Side chain changes in a nanobody against a stress responsive a/b barrel protein

The surface this nanobody covers is mostly helical, with charged and polar side chains lying beside a hydrophobic patch that extends onto neighbouring strands and a loop. It belongs to a stress responsive a/b barrel domain-containing protein from Sarcocystidae.

Target sequence: MAYGLRHIVCFKFKPATPAELLEQFIQDGRQLKALIPELDFFIDMRTSVTEDRTKGFSHFLYSEFHGKDQLQVYAEHPKHKEFVAKFKPHFEDVMAFDLPM

Starting nanobody: QVQLVESGGGMVQPGGSLRLSCAASGFTFSKSSMSWVRRAPGKGPEWVSTIVQYGNIKSYADSVKGRFTISRDNAKNTLYLQMNSLKPEDTALYYCARNDFDGVWSEYEHWGQGTQVTVSS

All structures and outcomes here are computed predictions, and real binding may differ. Residues are numbered sequentially along each chain, not by an antibody scheme. Every mutation is in the nanobody, and each mutant is built on and compared with the template, the best design so far.

Mutant 1. Asn99→Val changes a CDR3 residue that rests against target Glu76 and hydrogen bonds to Lys81. Predicted affinity falls sharply, and no reliable bound arrangement emerges. Valine's side chain cannot form hydrogen bonds, so it probably makes a poor neighbour for these two charged residues.

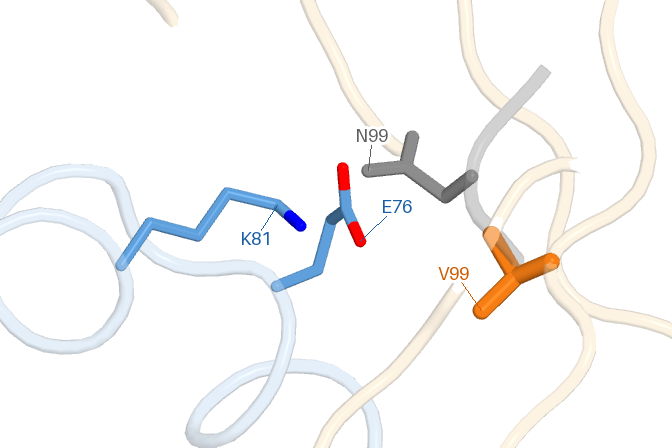
Asn99→Val, with the old side chain in gray, the new one in orange, and target Glu76 and Lys81 in blue. These views use one predicted model apiece and draw its polar contacts as dashes; a bond that most other predictions lack is treated as absent in the text.

Mutant 2. Ser106→Tyr enlarges a CDR3 residue that touches target Glu76 and hydrogen bonds to Lys81 through both backbone and side chain. This is a far poorer predicted binder, with an uncertain position on the target. The aromatic ring likely needs more room than the helical surface allows.

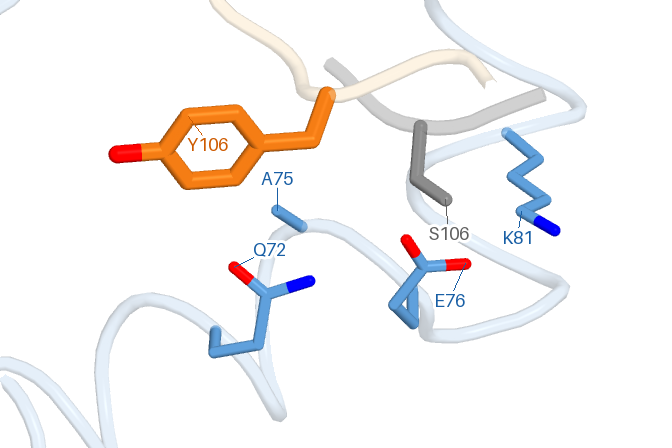
Ser106→Tyr beside target Gln72, Ala75, Glu76 and Lys81.

Mutant 3. Gly103→Gln adds a side chain where CDR3 only grazes target His7. Predicted affinity is much lower, and the complex cannot be modelled with confidence. So slight a contact explains little, but the loop may depend on glycine's small size or unusual backbone freedom.

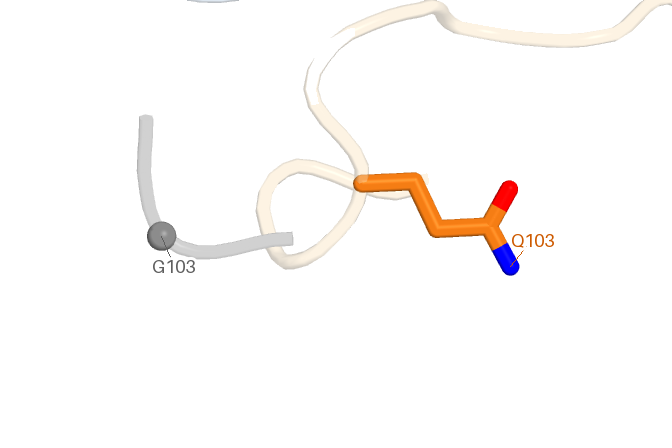
Gly103→Gln laid onto the template's pose, with no target residue close enough to draw.

Mutant 4. Asn99→Ser puts a shorter polar group in place of the amide that meets target Glu76 and Lys81. Predicted affinity drops steeply, leaving no dependable contacts to inspect. Polarity alone seems insufficient, perhaps because serine cannot reach the lysine.

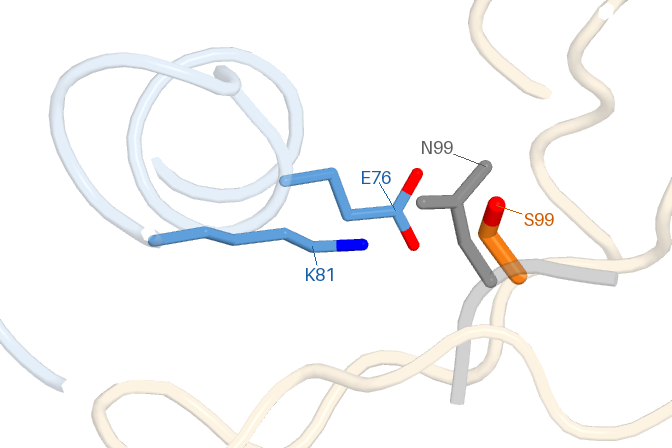
Asn99→Ser with target Glu76 and Lys81.

Mutant 5. Tyr108→Asp exchanges a CDR3 ring lying against target Lys81 for a negative charge. The mutant is a much poorer predicted binder and has no clear placement. Although aspartate could in principle pair with lysine, the ring's broad contact with that long side chain probably matters more.

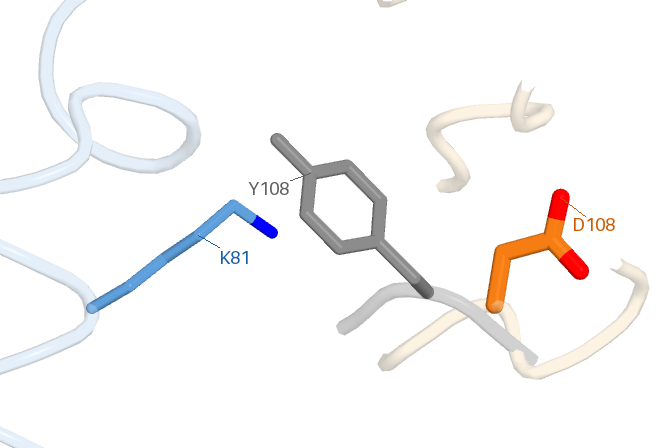
Tyr108→Asp laid onto the template's pose, next to target Lys81.

Mutant 6. Phe101→Pro replaces the CDR3 ring that covers target Leu71, Gln72 and Ala75. Predicted affinity is far lower, and the binding geometry becomes uncertain. Proline both removes aromatic surface and restricts the backbone, and either effect could be responsible.

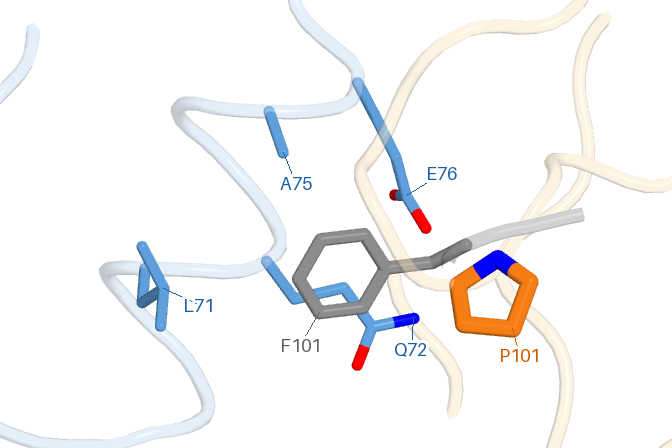
Phe101→Pro laid onto the template's pose, with target Leu71, Gln72, Ala75 and Glu76.

Mutant 7. Ser106→Ala removes the hydroxyl that hydrogen bonds to target Lys81, next to Glu76. Predicted affinity rises, and this mutant becomes the template. Alanine keeps the Glu76 contact and the backbone hydrogen bond to Lys81. The hydroxyl may have cost more to strip of water than its bond repaid, while a methyl group still fits where tyrosine apparently does not.

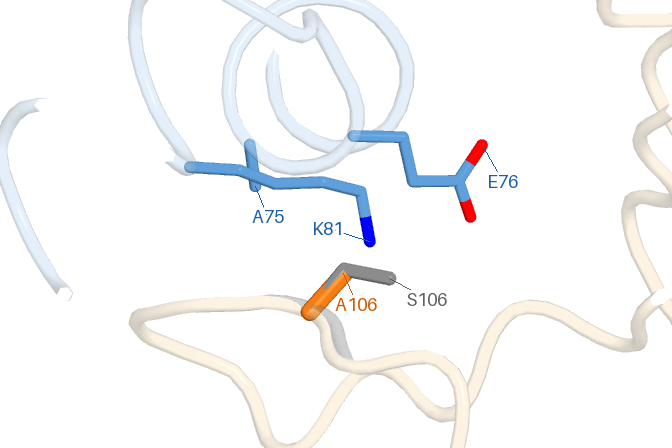
Ser106→Ala beside target Ala75, Glu76 and Lys81.

Mutant 8. Gln53→Leu + Gly103→Tyr alters two light contacts: in this template, CDR2 Gln53 only brushes target Gln72, and Gly103 skims target His7 and Leu71. Predicted affinity falls a long way, with no trustworthy complex. The effects cannot be separated, though trouble from replacing the glycine would agree with mutant 3.

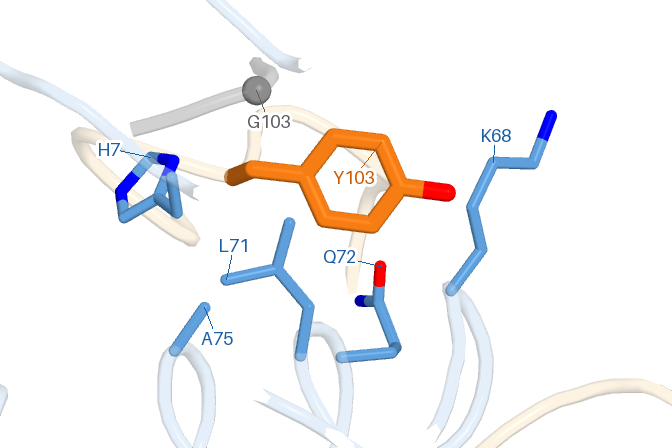
Gly103→Tyr among target His7, Lys68, Leu71, Gln72 and Ala75.

Mutant 9. Val104→Met lengthens the CDR3 side chain that sits on Val9 in a target strand. The result is a far poorer predicted binder whose docking is unresolved. Both residues are hydrophobic, which suggests that valine's compact, branched shape is what suits this spot.

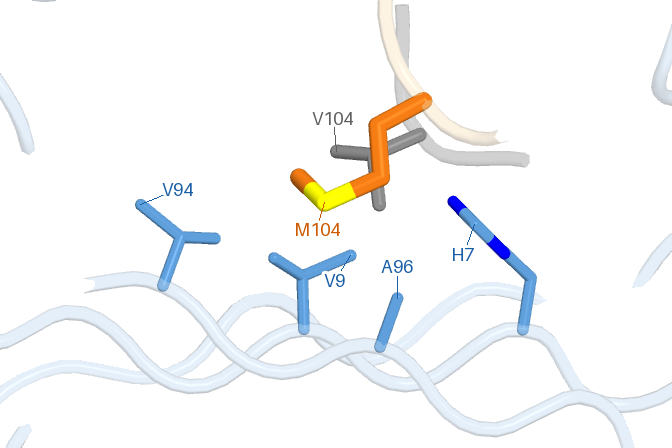
Val104→Met with target His7, Val9, Val94 and Ala96.

Mutant 10. Gln53→Tyr places a ring where CDR2 makes glancing contact with target Gln72. Predicted affinity is much lower. The tyrosine also just brushes Gln72, while the nanobody's neighbouring Tyr54 gains a contact with target Asp69. These contacts do not explain the loss, and they show that an added contact need not mean a better design.

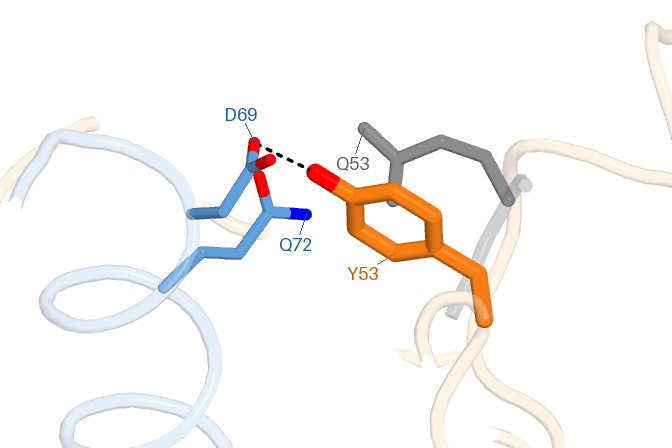
Gln53→Tyr near target Asp69 and Gln72.

Mutant 11. Val104→Ser + Trp105→Lys makes two CDR3 residues polar. The valine touches target Val9, and the tryptophan lies against target Val84, Lys88, Phe91 and Val94. Predicted affinity plunges, and no convincing pose remains. Lost hydrophobic packing is a likely cause, possibly with repulsion from Lys88, but neither mutation can be singled out.

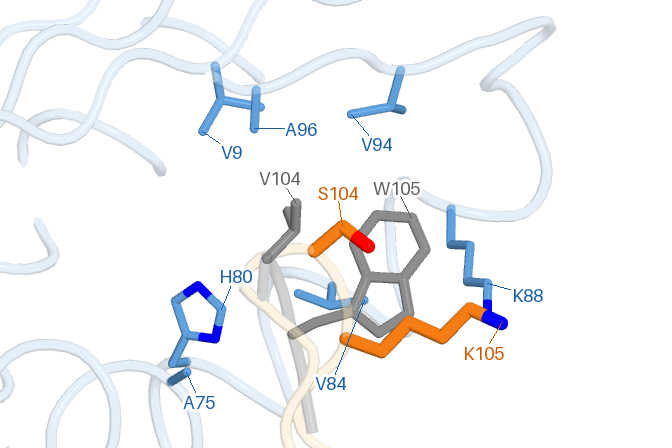
Val104→Ser + Trp105→Lys laid onto the template's pose, with target residues including Val9, Val84, Lys88 and Val94.

Mutant 12. Ser33→Ile swaps the CDR1 serine that hydrogen bonds to target Glu76 for a branched hydrocarbon. This gives a much poorer predicted binder with no settled orientation. Isoleucine probably crowds the glutamate while depriving it of a polar partner.

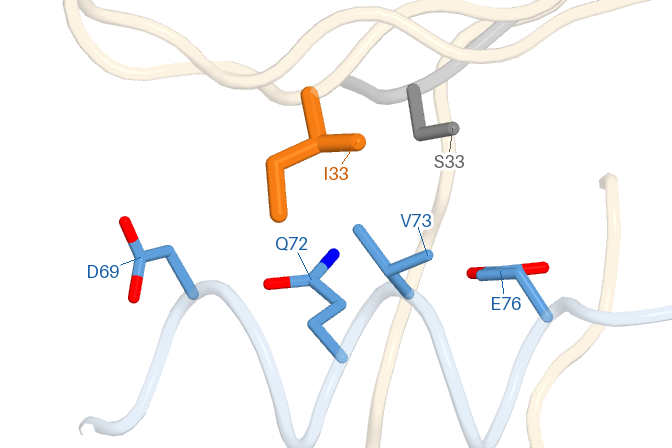
Ser33→Ile with target Asp69, Gln72, Val73 and Glu76.

Mutant 13. Trp105→Phe offers a smaller aromatic ring to target Val84, Lys88, Phe91 and Val94, all touched by the tryptophan. Predicted affinity falls heavily, and the interface is no longer well defined. Spanning this patch may take the full breadth of tryptophan's double ring.

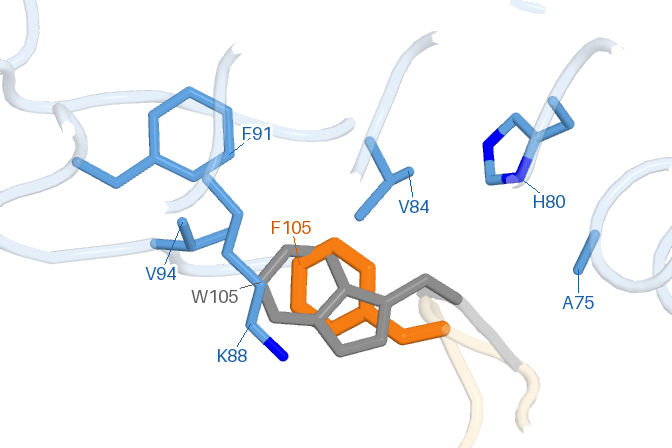
Trp105→Phe among target Ala75, His80, Val84, Lys88, Phe91 and Val94.

Mutant 14. Trp105→Leu + Ala106→Trp moves the tryptophan one place along CDR3, from the patch around target Phe91 to the position touching target Glu76 and Lys81. Predicted affinity is far lower, without a reliable pose. The pair plausibly underfills one site and overfills the other, although their shares in the loss are unknown.

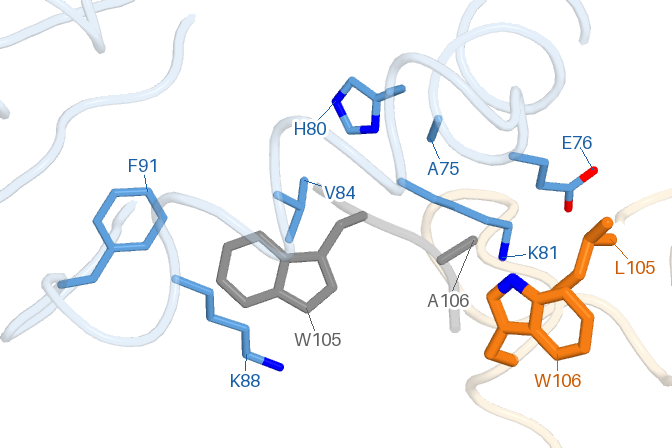
Trp105→Leu + Ala106→Trp laid onto the template's pose, with target residues including Glu76, Lys81, Val84 and Phe91.

Mutant 15. Val52→Met extends a CDR2 residue that scarcely reaches target Val73. The mutant is a better predicted binder and takes over as the template, retaining Ala106. Methionine settles against target Gln72 and Val73, and the nanobody's Gln53 regains a hydrogen bond to Gln72 that it had in the starting design. The longer, flexible chain appears to fill spare room and may steady its neighbour.

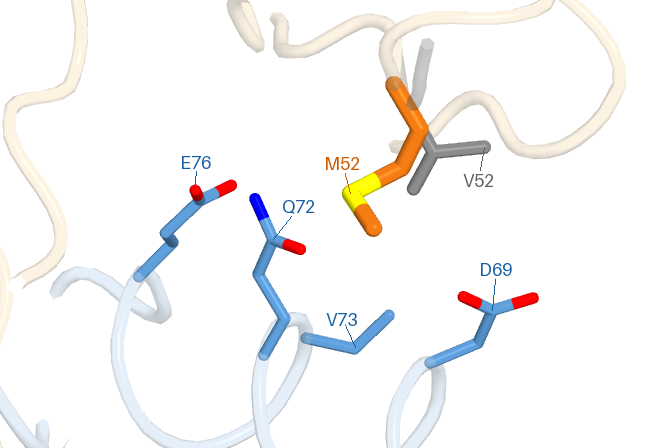
Val52→Met beside target Asp69, Gln72, Val73 and Glu76.

Mutant 16. Tyr54→Ile + Phe101→Tyr changes a CDR2 residue with no consistent target contact and the CDR3 ring now resting on target Gln72 and Ala75. Predicted affinity is higher, so both mutations join the template. Ile54 likewise has no lasting contact, Tyr101 keeps the ring's partners, and the nanobody's Asn56 gains a hydrogen bond to target Asp69. A small adjustment of CDR2 may be the reason, but neither mutation can be credited alone.

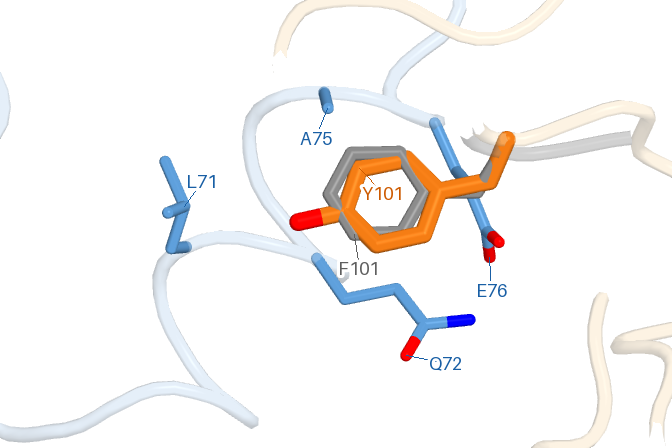
Phe101→Tyr with target Leu71, Gln72, Ala75 and Glu76.

Mutant 17. Trp105→Leu, now on its own, puts an aliphatic side chain where the tryptophan meets target Val84, Lys88, Phe91 and Val94. Predicted affinity falls sharply, and the nanobody cannot be placed with any certainty. As with phenylalanine, hydrophobic character seems unable to make up for the smaller surface.

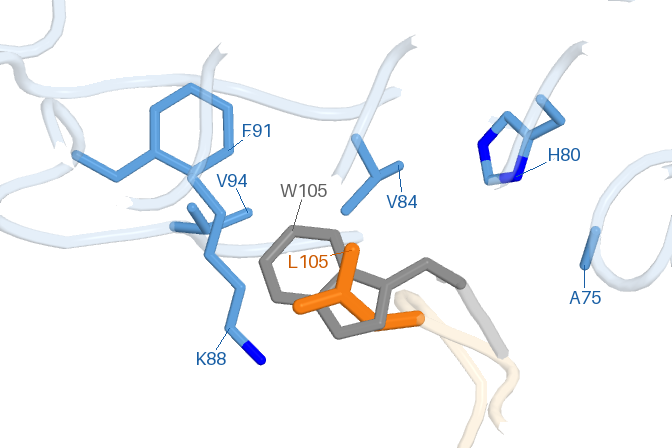
Trp105→Leu among target Ala75, His80, Val84, Lys88, Phe91 and Val94.

Mutant 18. Gly103→Arg introduces a long, positive side chain where glycine lightly touches target His7 and Leu71. It is a far poorer predicted binder, lacking a credible bound structure. Since neutral glutamine fares similarly, a need for glycine's size or flexibility is a likelier explanation than charge.

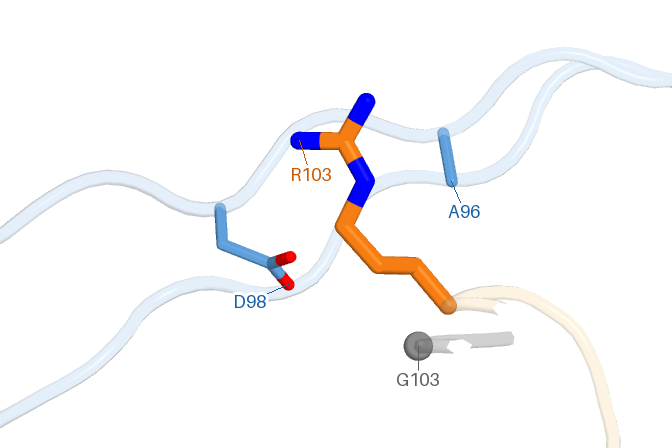
Gly103→Arg with target Ala96 and Asp98.

Mutant 19. Asn99→His + Trp105→Leu changes both the amide beside target Glu76 and Lys81 and the ring on the patch around target Phe91. Predicted affinity is much lower, and the new contacts are too uncertain to read. The leucine causes a large loss by itself in mutant 17, so this result says little about histidine.

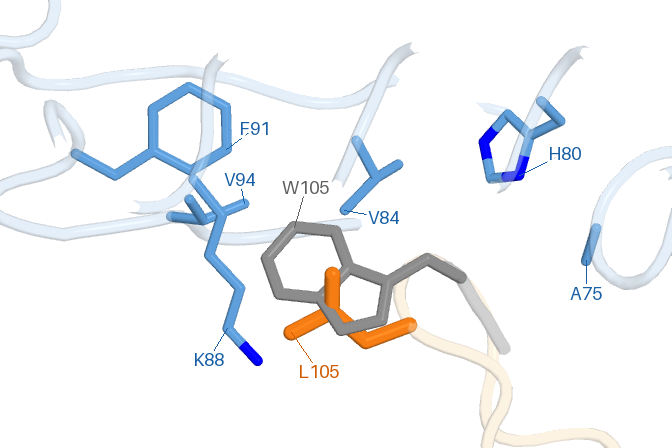
Trp105→Leu in the double mutant, with target Ala75, His80, Val84, Lys88, Phe91 and Val94.

The best design overall is mutant 16, which carries Val52→Met + Tyr54→Ile + Phe101→Tyr + Ser106→Ala. It is a far better predicted binder than the starting nanobody, and its interface is modelled with confidence.

Final nanobody: QVQLVESGGGMVQPGGSLRLSCAASGFTFSKSSMSWVRRAPGKGPEWVSTIMQIGNIKSYADSVKGRFTISRDNAKNTLYLQMNSLKPEDTALYYCARNDYDGVWAEYEHWGQGTQVTVSS

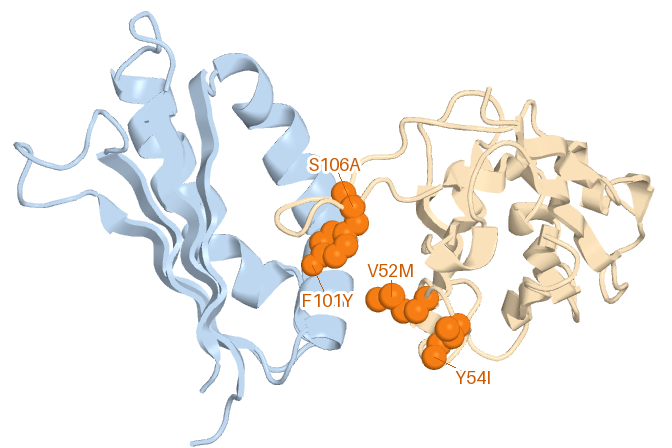
The whole final complex, with the target in pale blue, the nanobody in pale orange and the side chains that differ from the start as orange spheres.

On the target's hydrophobic patch, the predictions favor a close match of shape from CDR3: a broad Trp105 across target Val84, Lys88, Phe91 and Val94, a compact Val104 on target Val9, and a glycine just before them at 103. Around target Glu76 and Lys81, they favor hydrogen bonds from the nanobody's Ser33 and Asn99, a small alanine at 106 and an aromatic ring at 108. The final model also has a salt bridge from Glu107 to target Lys88 and a contact from framework Trp47 to target Pro78, though no mutant tests either.

Along the target helix from Asp69 to Ala75, the preferred nanobody has the longer methionine at 52, an aromatic residue at 101, and amides at 53 and 56 that hydrogen bond to target Gln72 and Asp69. Its Ile57, also untested, lies against target Asp69 and Val73. Tyr101 and Ile54 are supported only as a pair.

The predictions argue against shrinking Trp105, giving position 103 a side chain, adding bulk at 33, 104 or 106, placing tyrosine at 53, replacing Asn99 with valine or serine, or removing the rings at 101 and 108. They favor a binder that preserves the close fit of CDR3 and adds packing where CDR2 has room for it.